Student: The target is stage III sporulation protein AH from Lysinibacillus: MMITENIMGQRYQQLIDILAKRCNRFAFVENRQLMENEELRLAAVDELLAPIKNQLIARKVQNEWETTTLGENTAFVYYFLLNDTTAQFLKERSDSLFGWNTPELPEDLMFYEDEQCLLAACSHEGFFWVDEKVWDRFFIKLKISLI

The starting minibinder is: MSEEQESYFREFKAIVEEQFDNEAERLLILLILFQLAEDDPDAFERLYEEYINDKEALAKVLEKMSQ

Modelled complex:
């Protein structure tokens, strides 16, 4: 299910708090094609992320993520533990879900319970995506809820 | 969430889908209701008992919870 409305202000704060109780990881992306100077950009990102550096799980070089497939190009995808510290960081650095966008911030905020993505933003396209099957299971376990 | 709470949640979901046109607002309200059911089941049940028969009053309460 694709939602084209941004979540902003107090609603953004509530969204992060709720996701932090249900998810244990989040990610965002630095697309290499959008960098004028990769060394300078990565240094700026490292400085931005310093408060949560200890919660970094991995930085991976990938050609795809939940909302995007690059052909021959790659991006850096940063995976973090989602906890009280990193949730506070997410709430302080942006006032909206789509605010996670280049150049001010990394782009395309994504939330996970283990390997399962619950919410993935495509900030530069102005939408976020949720899997209806994942959300149905998340809210209600029983198959009866779908009828 | 118990079977009773799942039944209440389904009724809330139907009302939310009827009363709110904005998909992002509907999603946030359903998340808030789910989290309430997990964190404070008694408050979730009281919300159901007090408001399930007054959809307009329920919509106003839910709108305030999602501000």
């Amino acid at each position: 299910m694709m939602i084209t409305e941004n979540i902003m202000g107090q609603r953004y704060q509530q969204l992060i708090d709720i996701l932090a109780k249900r998810c244990n990881r989040f990610a965002f992306v630095e697309n290499r094609q959008l960098m004028e100077n990769e060394e300078l950009r990565l240094a700026a990102v490292d400085e931005l992320l310093a408060p949560i550096k200890n919660q970094l799980i991995a930085r991976k070089v990938q050609n795809e993520w939940e909302t995007t497939t690059l052909g021959e190009n790659t991006a850096f995808v940063y995976y973090f533990l989602l906890n009280d510290t990193t949730a506070q960081f997410l709430k302080e650095r942006s006032d909206s879900l789509f605010g996670w966008n280049t150049p001010e911030l990394p782009e395309d905020l994504m939330f996970y319970e283990d390997e399962q993505c619950l919410l993935a933003a495509c900030s530069h396209e102005g939408f976020f995506w949720v899997d209806e099957k994942v959300w149905d299971r998340f809210f209600i376990k029983l198959k009866i809820s779908l009828i | 969430m118990s079977e009773e709470q799942e039944s209440y949640f389904r009724e809330f979901k139907a009302i939310v889908e009827e009363q709110f046109d904005n998909e992002a607002e509907r999603l946030l309200i359903l998340l808030i209701l789910f989290q309430l059911a997990e964190d404070d089941p008694d408050a979730f049940e009281r919300l159901y008992e007090e408001y399930i028969n007054d959809k307009e009053a329920l919509a106003k309460v839910l709108e305030k919870m999602s501000q």

Tutor: Every structure and outcome here is computed, and none comes from a binding measurement.

Student: The first mutant carries F9G, L27W, L31Y and I32V. On the target, Phe9 touches Phe139; Leu27 touches Ile3, Phe128 and Trp135; Leu31 touches Ile18, Trp135 and Phe138; and Ile32 grazes Gln14 and Ile18. Which binds more tightly, this mutant or the starting design, our reference?

Tutor: The reference is predicted to. The mutant has no reliable placement. Glycine removes a hydrophobic contact, and two bulky rings may crowd sites that suit leucine, but the four effects can't be separated.

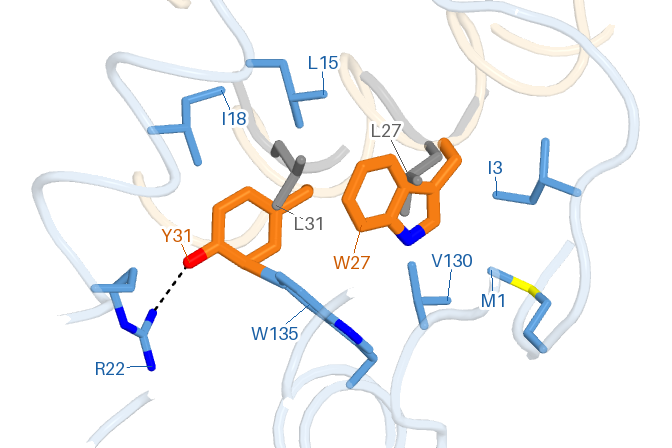
L27W and L31Y near target Ile3, Ile18 and Trp135, with old side chains gray, new ones orange and target residues blue. Each close-up shows one of several predicted models, with close polar atoms joined by dashes; the discussion ignores those that don't recur across predictions.

Student: How does a mutant with N22D, I32K, S66P and Q67H compare? Asn22 hydrogen-bonds to target Glu5, and Ser66's backbone to target Arg11. Ile32 and Gln67 make only glancing contacts.

Tutor: Its predicted affinity falls short of the reference, and its pose is uncertain. Aspartate may repel target Glu5, and proline may distort the end of the binder's fourth helix.

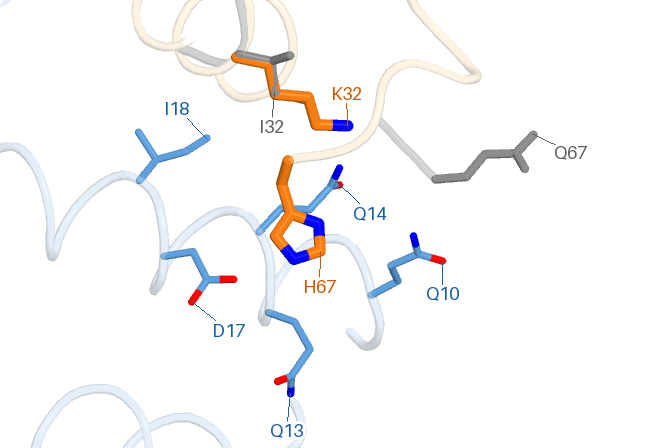
Q67H and I32K near target Gln10, Gln14 and Ile18.

Student: Glu25 lies against target Arg11 and forms a salt bridge with it. Would you keep E25N or drop it?

Tutor: Either way; predicted binding hardly shifts, so the reference stays. Asn25 hydrogen-bonds to the same arginine, suggesting that a neutral polar partner is enough.

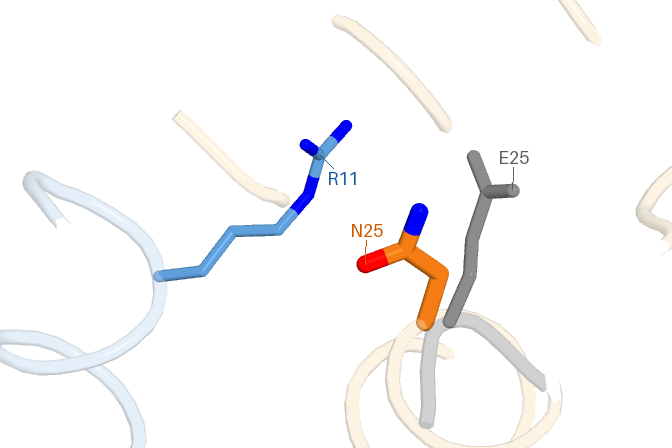
E25N beside target Arg11.

Student: Take E25K, L27N and L30T. Glu25 pairs with target Arg11, Leu27 meets target Ile3, Phe128 and Trp135, and Leu30 meets target Phe139. Which binds better, mutant or reference?

Tutor: The reference, by prediction. No dependable pose emerges. Lysine would face another positive charge, while smaller polar residues would cover the hydrophobic surface poorly; any of these could contribute.

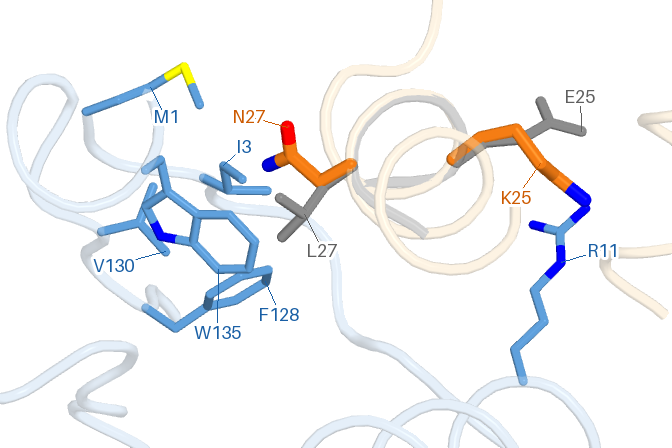
L27N and E25K near target Ile3, Arg11, Phe128 and Trp135.

Student: How do N22D, E23K and Q35K fare together? The original residues contact target Glu5, Ile3 and Lys21, respectively.

Tutor: Predicted binding is weaker, and the placement is unresolved. Like charges are a possible cause, with Asp22 near target Glu5 and Lys35 near target Lys21.

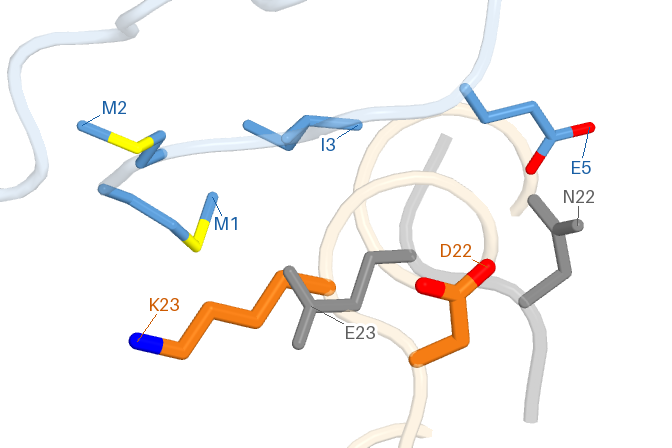
E23K and N22D near target Ile3 and Glu5.

Student: Leu28 rests against target Arg11 and Leu15. Keep or drop L28N?

Tutor: Drop it; predicted binding suffers, and this one change leaves the pose in doubt. Short, polar asparagine probably can't replace leucine's packing against target Leu15 and the carbon stretch of Arg11.

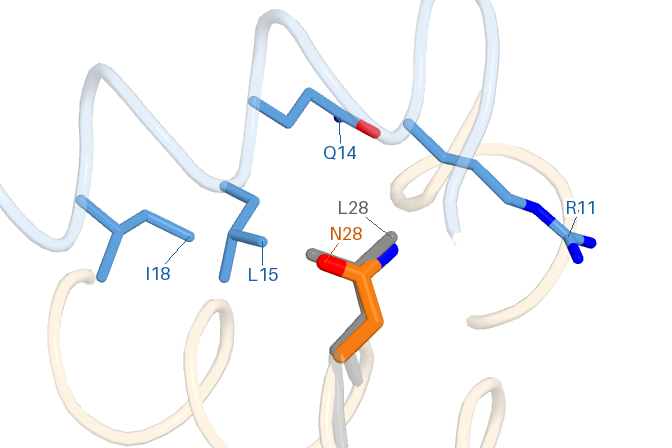
L28N near target Arg11, Gln14, Leu15 and Ile18.

Student: Next come K13F, E45K and S66I. Lys13 and Glu45 have no lasting target contact, and Ser66's backbone bonds to target Arg11. Which side of the comparison binds more tightly?

Tutor: The mutant is predicted to, so it becomes the reference. Phe13 reaches target Leu142 and Leu146, Ile66 leans on target Arg11, and Lys45 stays clear. Binder Phe9 also shifts from target Phe139 to Phe138. Added hydrophobic contact is a plausible reason, though no change is tested alone.

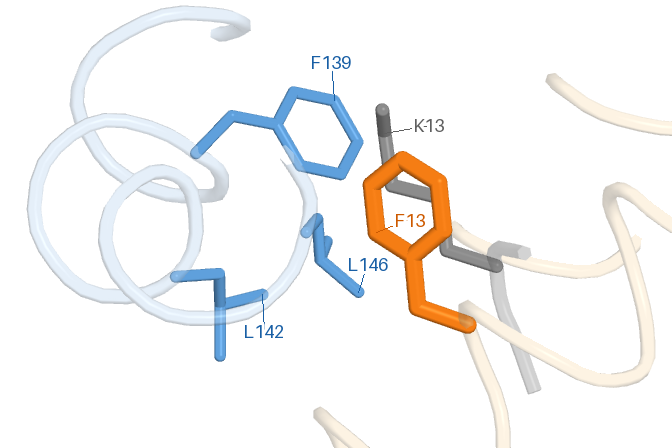
K13F near target Phe139, Leu142 and Leu146.

Student: Phe34 sits against target Phe138. How does F34E compare with the reference?

Tutor: It outperforms it in the predictions and is carried forward. Glu34 forms salt bridges with target Arg22 and Arg137 while still touching Phe138. Binder Met1 gains contact with target Arg137, and Asn22 settles against target Glu5. Glutamate likely suits this spot because its carbons can meet the ring while its charge reaches the arginines.

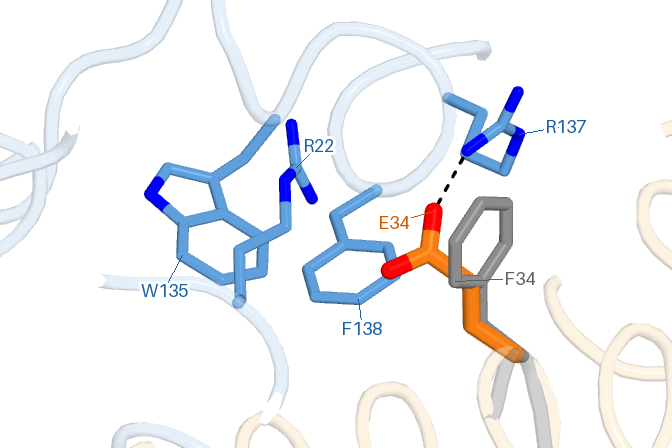
F34E among target Arg22, Trp135, Arg137 and Phe138.

Student: Leu28 now touches target Arg11, Gln14 and Leu15. Would you keep L28I?

Tutor: Drop it; computed binding weakens. Ile28 retains target Leu15 and picks up Ile7, but loses Arg11 and Gln14. Branching closer to the backbone seems to give a poorer fit.

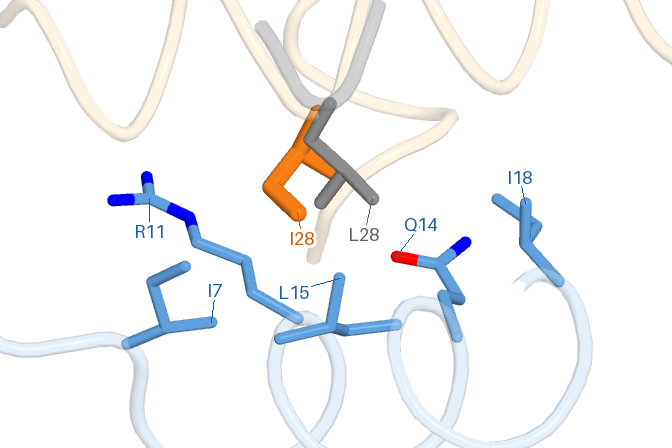
L28I near target Ile7, Arg11, Gln14 and Leu15.

Student: And L28M, replacing that same leucine: which binds more tightly?

Tutor: The reference is expected to. Met28 touches target Ile7, Gln14 and Leu15 but misses Arg11. Binder Ala24 also loses target Ile7, and Met1 loses target Arg137. Alongside the asparagine and isoleucine results, this suggests that leucine's shape matters as well as its hydrophobicity.

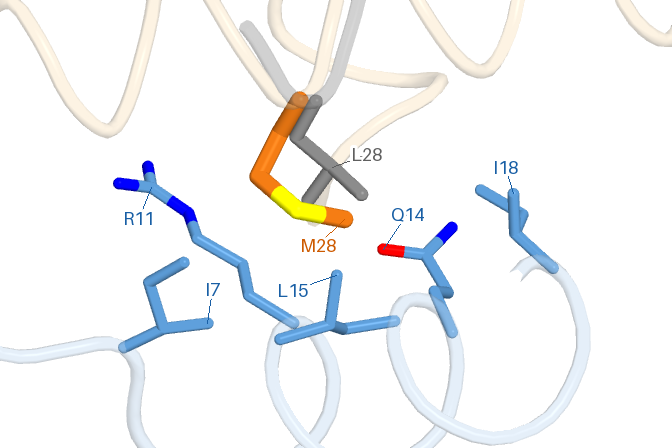
L28M near target Ile7, Arg11, Gln14 and Leu15.

Student: Consider A14P, D21S, E23Q and E25N. Ala14 and Asp21 have no stable target contact. Glu23 touches target Ile3 and lies near target Glu5, while Glu25 pairs with target Arg11. How does this mutant compare?

Tutor: It beats the reference in predicted affinity and replaces it. Gln23 keeps target Ile3 and makes a backbone hydrogen bond with Glu5. Ser21 just brushes target Glu5, Asn25 brushes target Arg11, and Pro14 makes no steady contact. Binder Ala24 gains target Phe128, while Met1 loses target Arg137. Less negative charge near Glu5 may help, but the credit belongs to the set; E25N alone made little difference earlier.

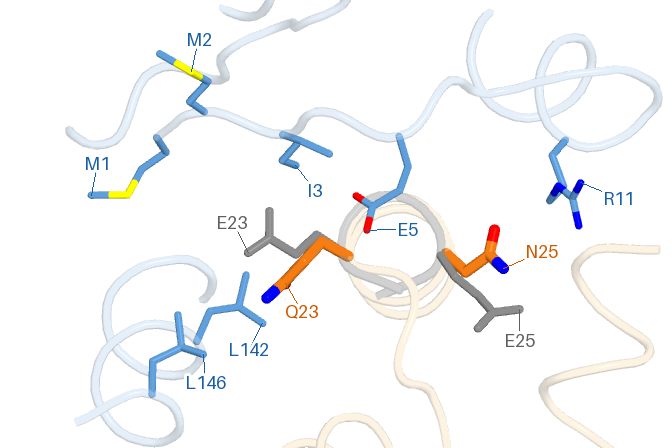
E23Q and E25N near target Ile3, Glu5 and Arg11.

Student: Keep or drop E6Q, L27Q and L28I together? On the target, Glu6 grazes Arg137; Leu27 meets Ile3, Phe128, Val130 and Trp135; and Leu28 meets Arg11, Gln14 and Leu15.

Tutor: Drop them; predicted binding suffers badly, with no trustworthy pose. L28I was already unfavorable alone, and a polar glutamine in Leu27's hydrophobic site probably adds to the damage.

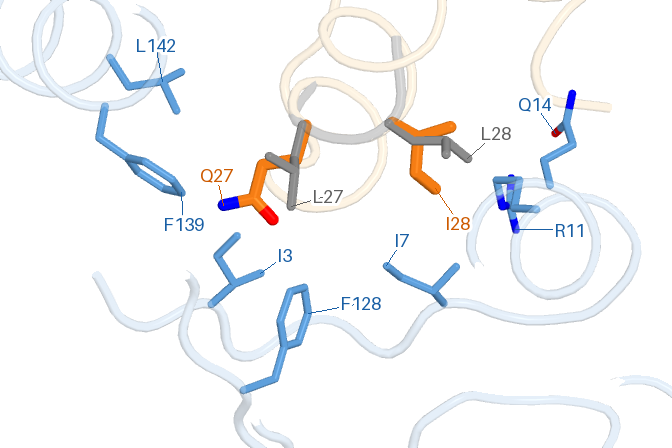
L27Q and L28I near target Ile3, Ile7, Arg11 and Phe128.

Student: Now M1E, F9K and I66E. Met1 is only loosely near target Arg137, Phe9 touches target Phe138, and Ile66 touches target Arg11. Which binds better?

Tutor: The reference, by a wide predicted margin. The mutant can't be placed with confidence. Swapping hydrophobic packing for charges at binder positions 9 and 66 may be costly, even though glutamate could in principle pair with Arg11.

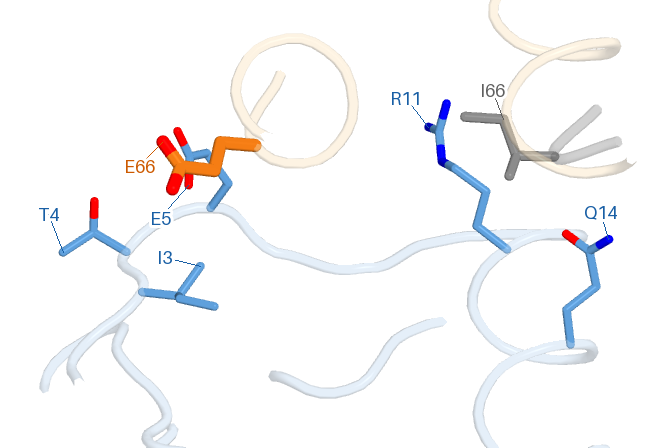
I66E near target Arg11 and Gln14.

Student: Binder Glu11 has no steady contact with the target. How does E11Q compare?

Tutor: It matches the reference closely in predicted affinity and isn't carried forward. Gln11 also stays off the target, which fits the result, although binder Asn25 gains a hydrogen bond to target Arg11.

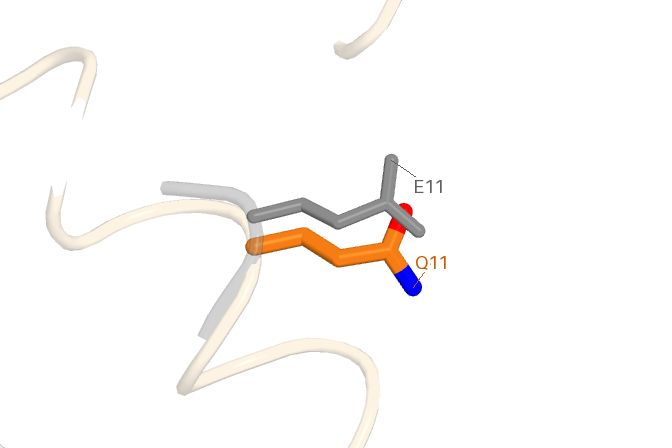
E11Q, with no target residue close enough to draw.

Student: Would you keep F13Y, N22D, A24I and L28H? On the target, Phe13 touches Leu142; Asn22 touches Glu5; Ala24 touches Glu5, Ile7 and Phe128; and Leu28 touches Arg11, Gln14 and Leu15.

Tutor: Drop them; computed binding is far weaker and the pose is unclear. Histidine displaces a leucine already shown to be sensitive, isoleucine may crowd alanine's site, and aspartate may repel target Glu5. Their shares are unknown.

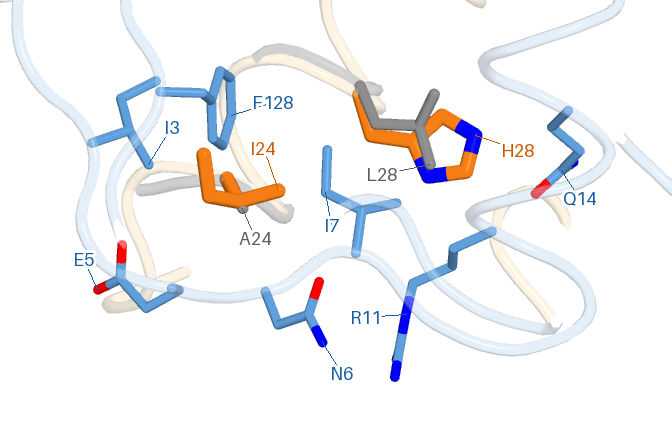
A24I and L28H near target Glu5, Ile7, Arg11 and Phe128.

Student: Compare F13N, N22R, L27I and I66E with the reference. Phe13 meets target Leu142, Asn22 target Glu5, Leu27 the patch around target Phe128, and Ile66 target Arg11. Which binds more tightly?

Tutor: The predictions strongly favor the reference and give no settled pose for the mutant. Two hydrophobic contacts turn polar and a third changes shape, which could outweigh any attraction between Arg22 and target Glu5.

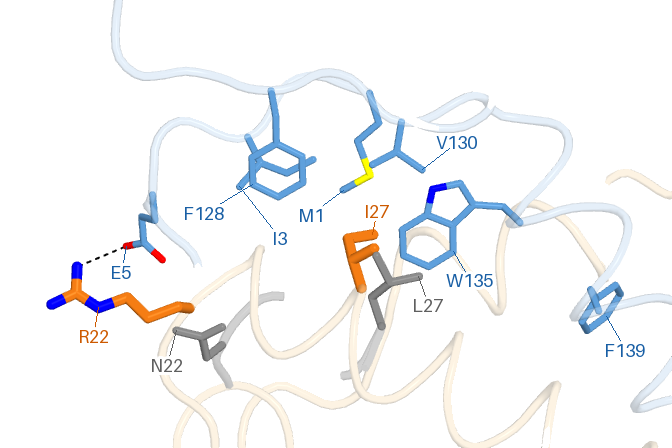
L27I and N22R near target Ile3, Glu5, Phe128 and Trp135.

Student: Gln5, in the binder's first helix, makes no lasting target contact. How does Q5L compare?

Tutor: It is predicted to bind better and becomes the reference. Leu5 doesn't engage the target either. Binder Asn25 gains a hydrogen bond to target Arg11, but that also appeared with E11Q without a benefit, so the contacts don't explain this gain.

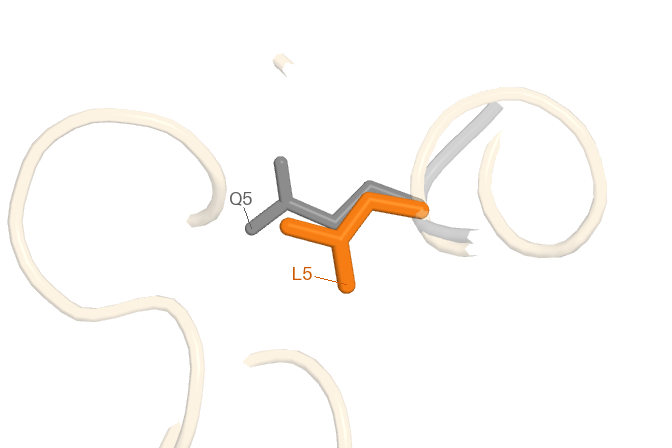
Q5L, with no target residue near enough to show.

Student: What about E6D, A24I and I66M? Glu6 now forms a salt bridge with target Arg137, Ala24 nestles against target Glu5, Ile7 and Phe128, and Ile66 holds target Arg11 through packing and a backbone hydrogen bond. Keep or drop?

Tutor: Drop them; predicted binding falls sharply. Asp6 keeps the salt bridge, but Ile24 trades target Phe128 for Arg11, and Met66 leaves Arg11 for a backbone bond to target Gln14. Binder Gln23 and Leu27 both lose target Ile3. New hydrogen bonds from Asn22 to target Glu5 and Arg11, and contact between Phe9 and target Arg137, don't compensate. The larger residue at 24 may push the second helix off its seat, though that change isn't isolated.

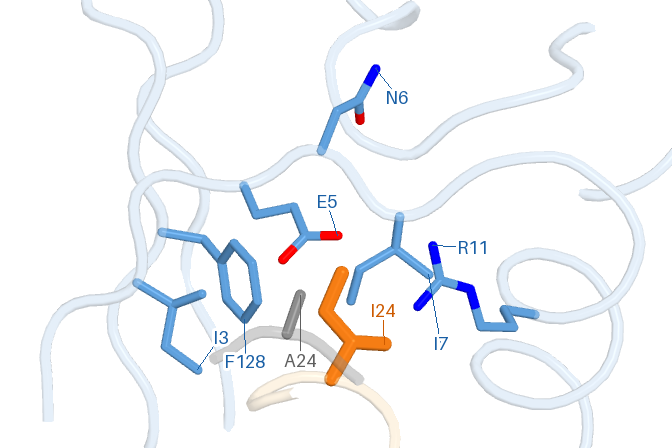
A24I near target Ile3, Glu5, Ile7, Arg11 and Phe128.

Student: Which design is best overall?

Tutor: The one carrying Q5L, K13F, A14P, D21S, E23Q, E25N, F34E, E45K and S66I. It is predicted to bind far better than the start, and its modelled interface is confident.

Its sequence is: MSEELESYFREFFPIVEEQFSNQANRLLILLILEQLAEDDPDAFKRLYEEYINDKEALAKVLEKMIQ

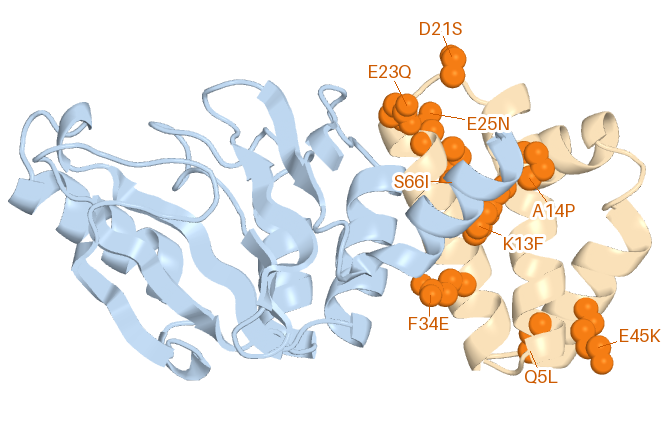
The final complex, with the target pale blue, the binder pale orange and side chains that differ from the start as orange spheres.

Student: So what does this target want from a binder?

Tutor: The predictions favor a hydrophobic face centered on the binder's second helix. Small Ala24 fits against target Ile7 and Phe128, Leu27 against Ile3 and Phe128, Leu28 against Arg11, Gln14 and Leu15, and Leu31 against Ile18, Trp135 and Phe138. Binder Phe9, Phe13 and Leu30 also cover target Phe138, with Phe13 reaching Leu142, while Ile66 rests on target Arg11.

Around that face, they favor acids opposite positive charges: binder Glu34 with target Arg22 and Arg137, Glu6 with Arg137, and Asp39 with Lys21. Neutral polar residues suit binder positions 21 to 23, near target Glu5, and either glutamate or asparagine serves at 25.

The firmest lessons, from single changes, are glutamate over phenylalanine at 34 and leucine over asparagine, isoleucine or methionine at 28. More tentatively, since the evidence comes from combined changes, the predictions favor avoiding bulk at 24, replacements for Leu27, polar residues at 9, 13 and 66, and like charges facing target Glu5, Arg11 or Lys21.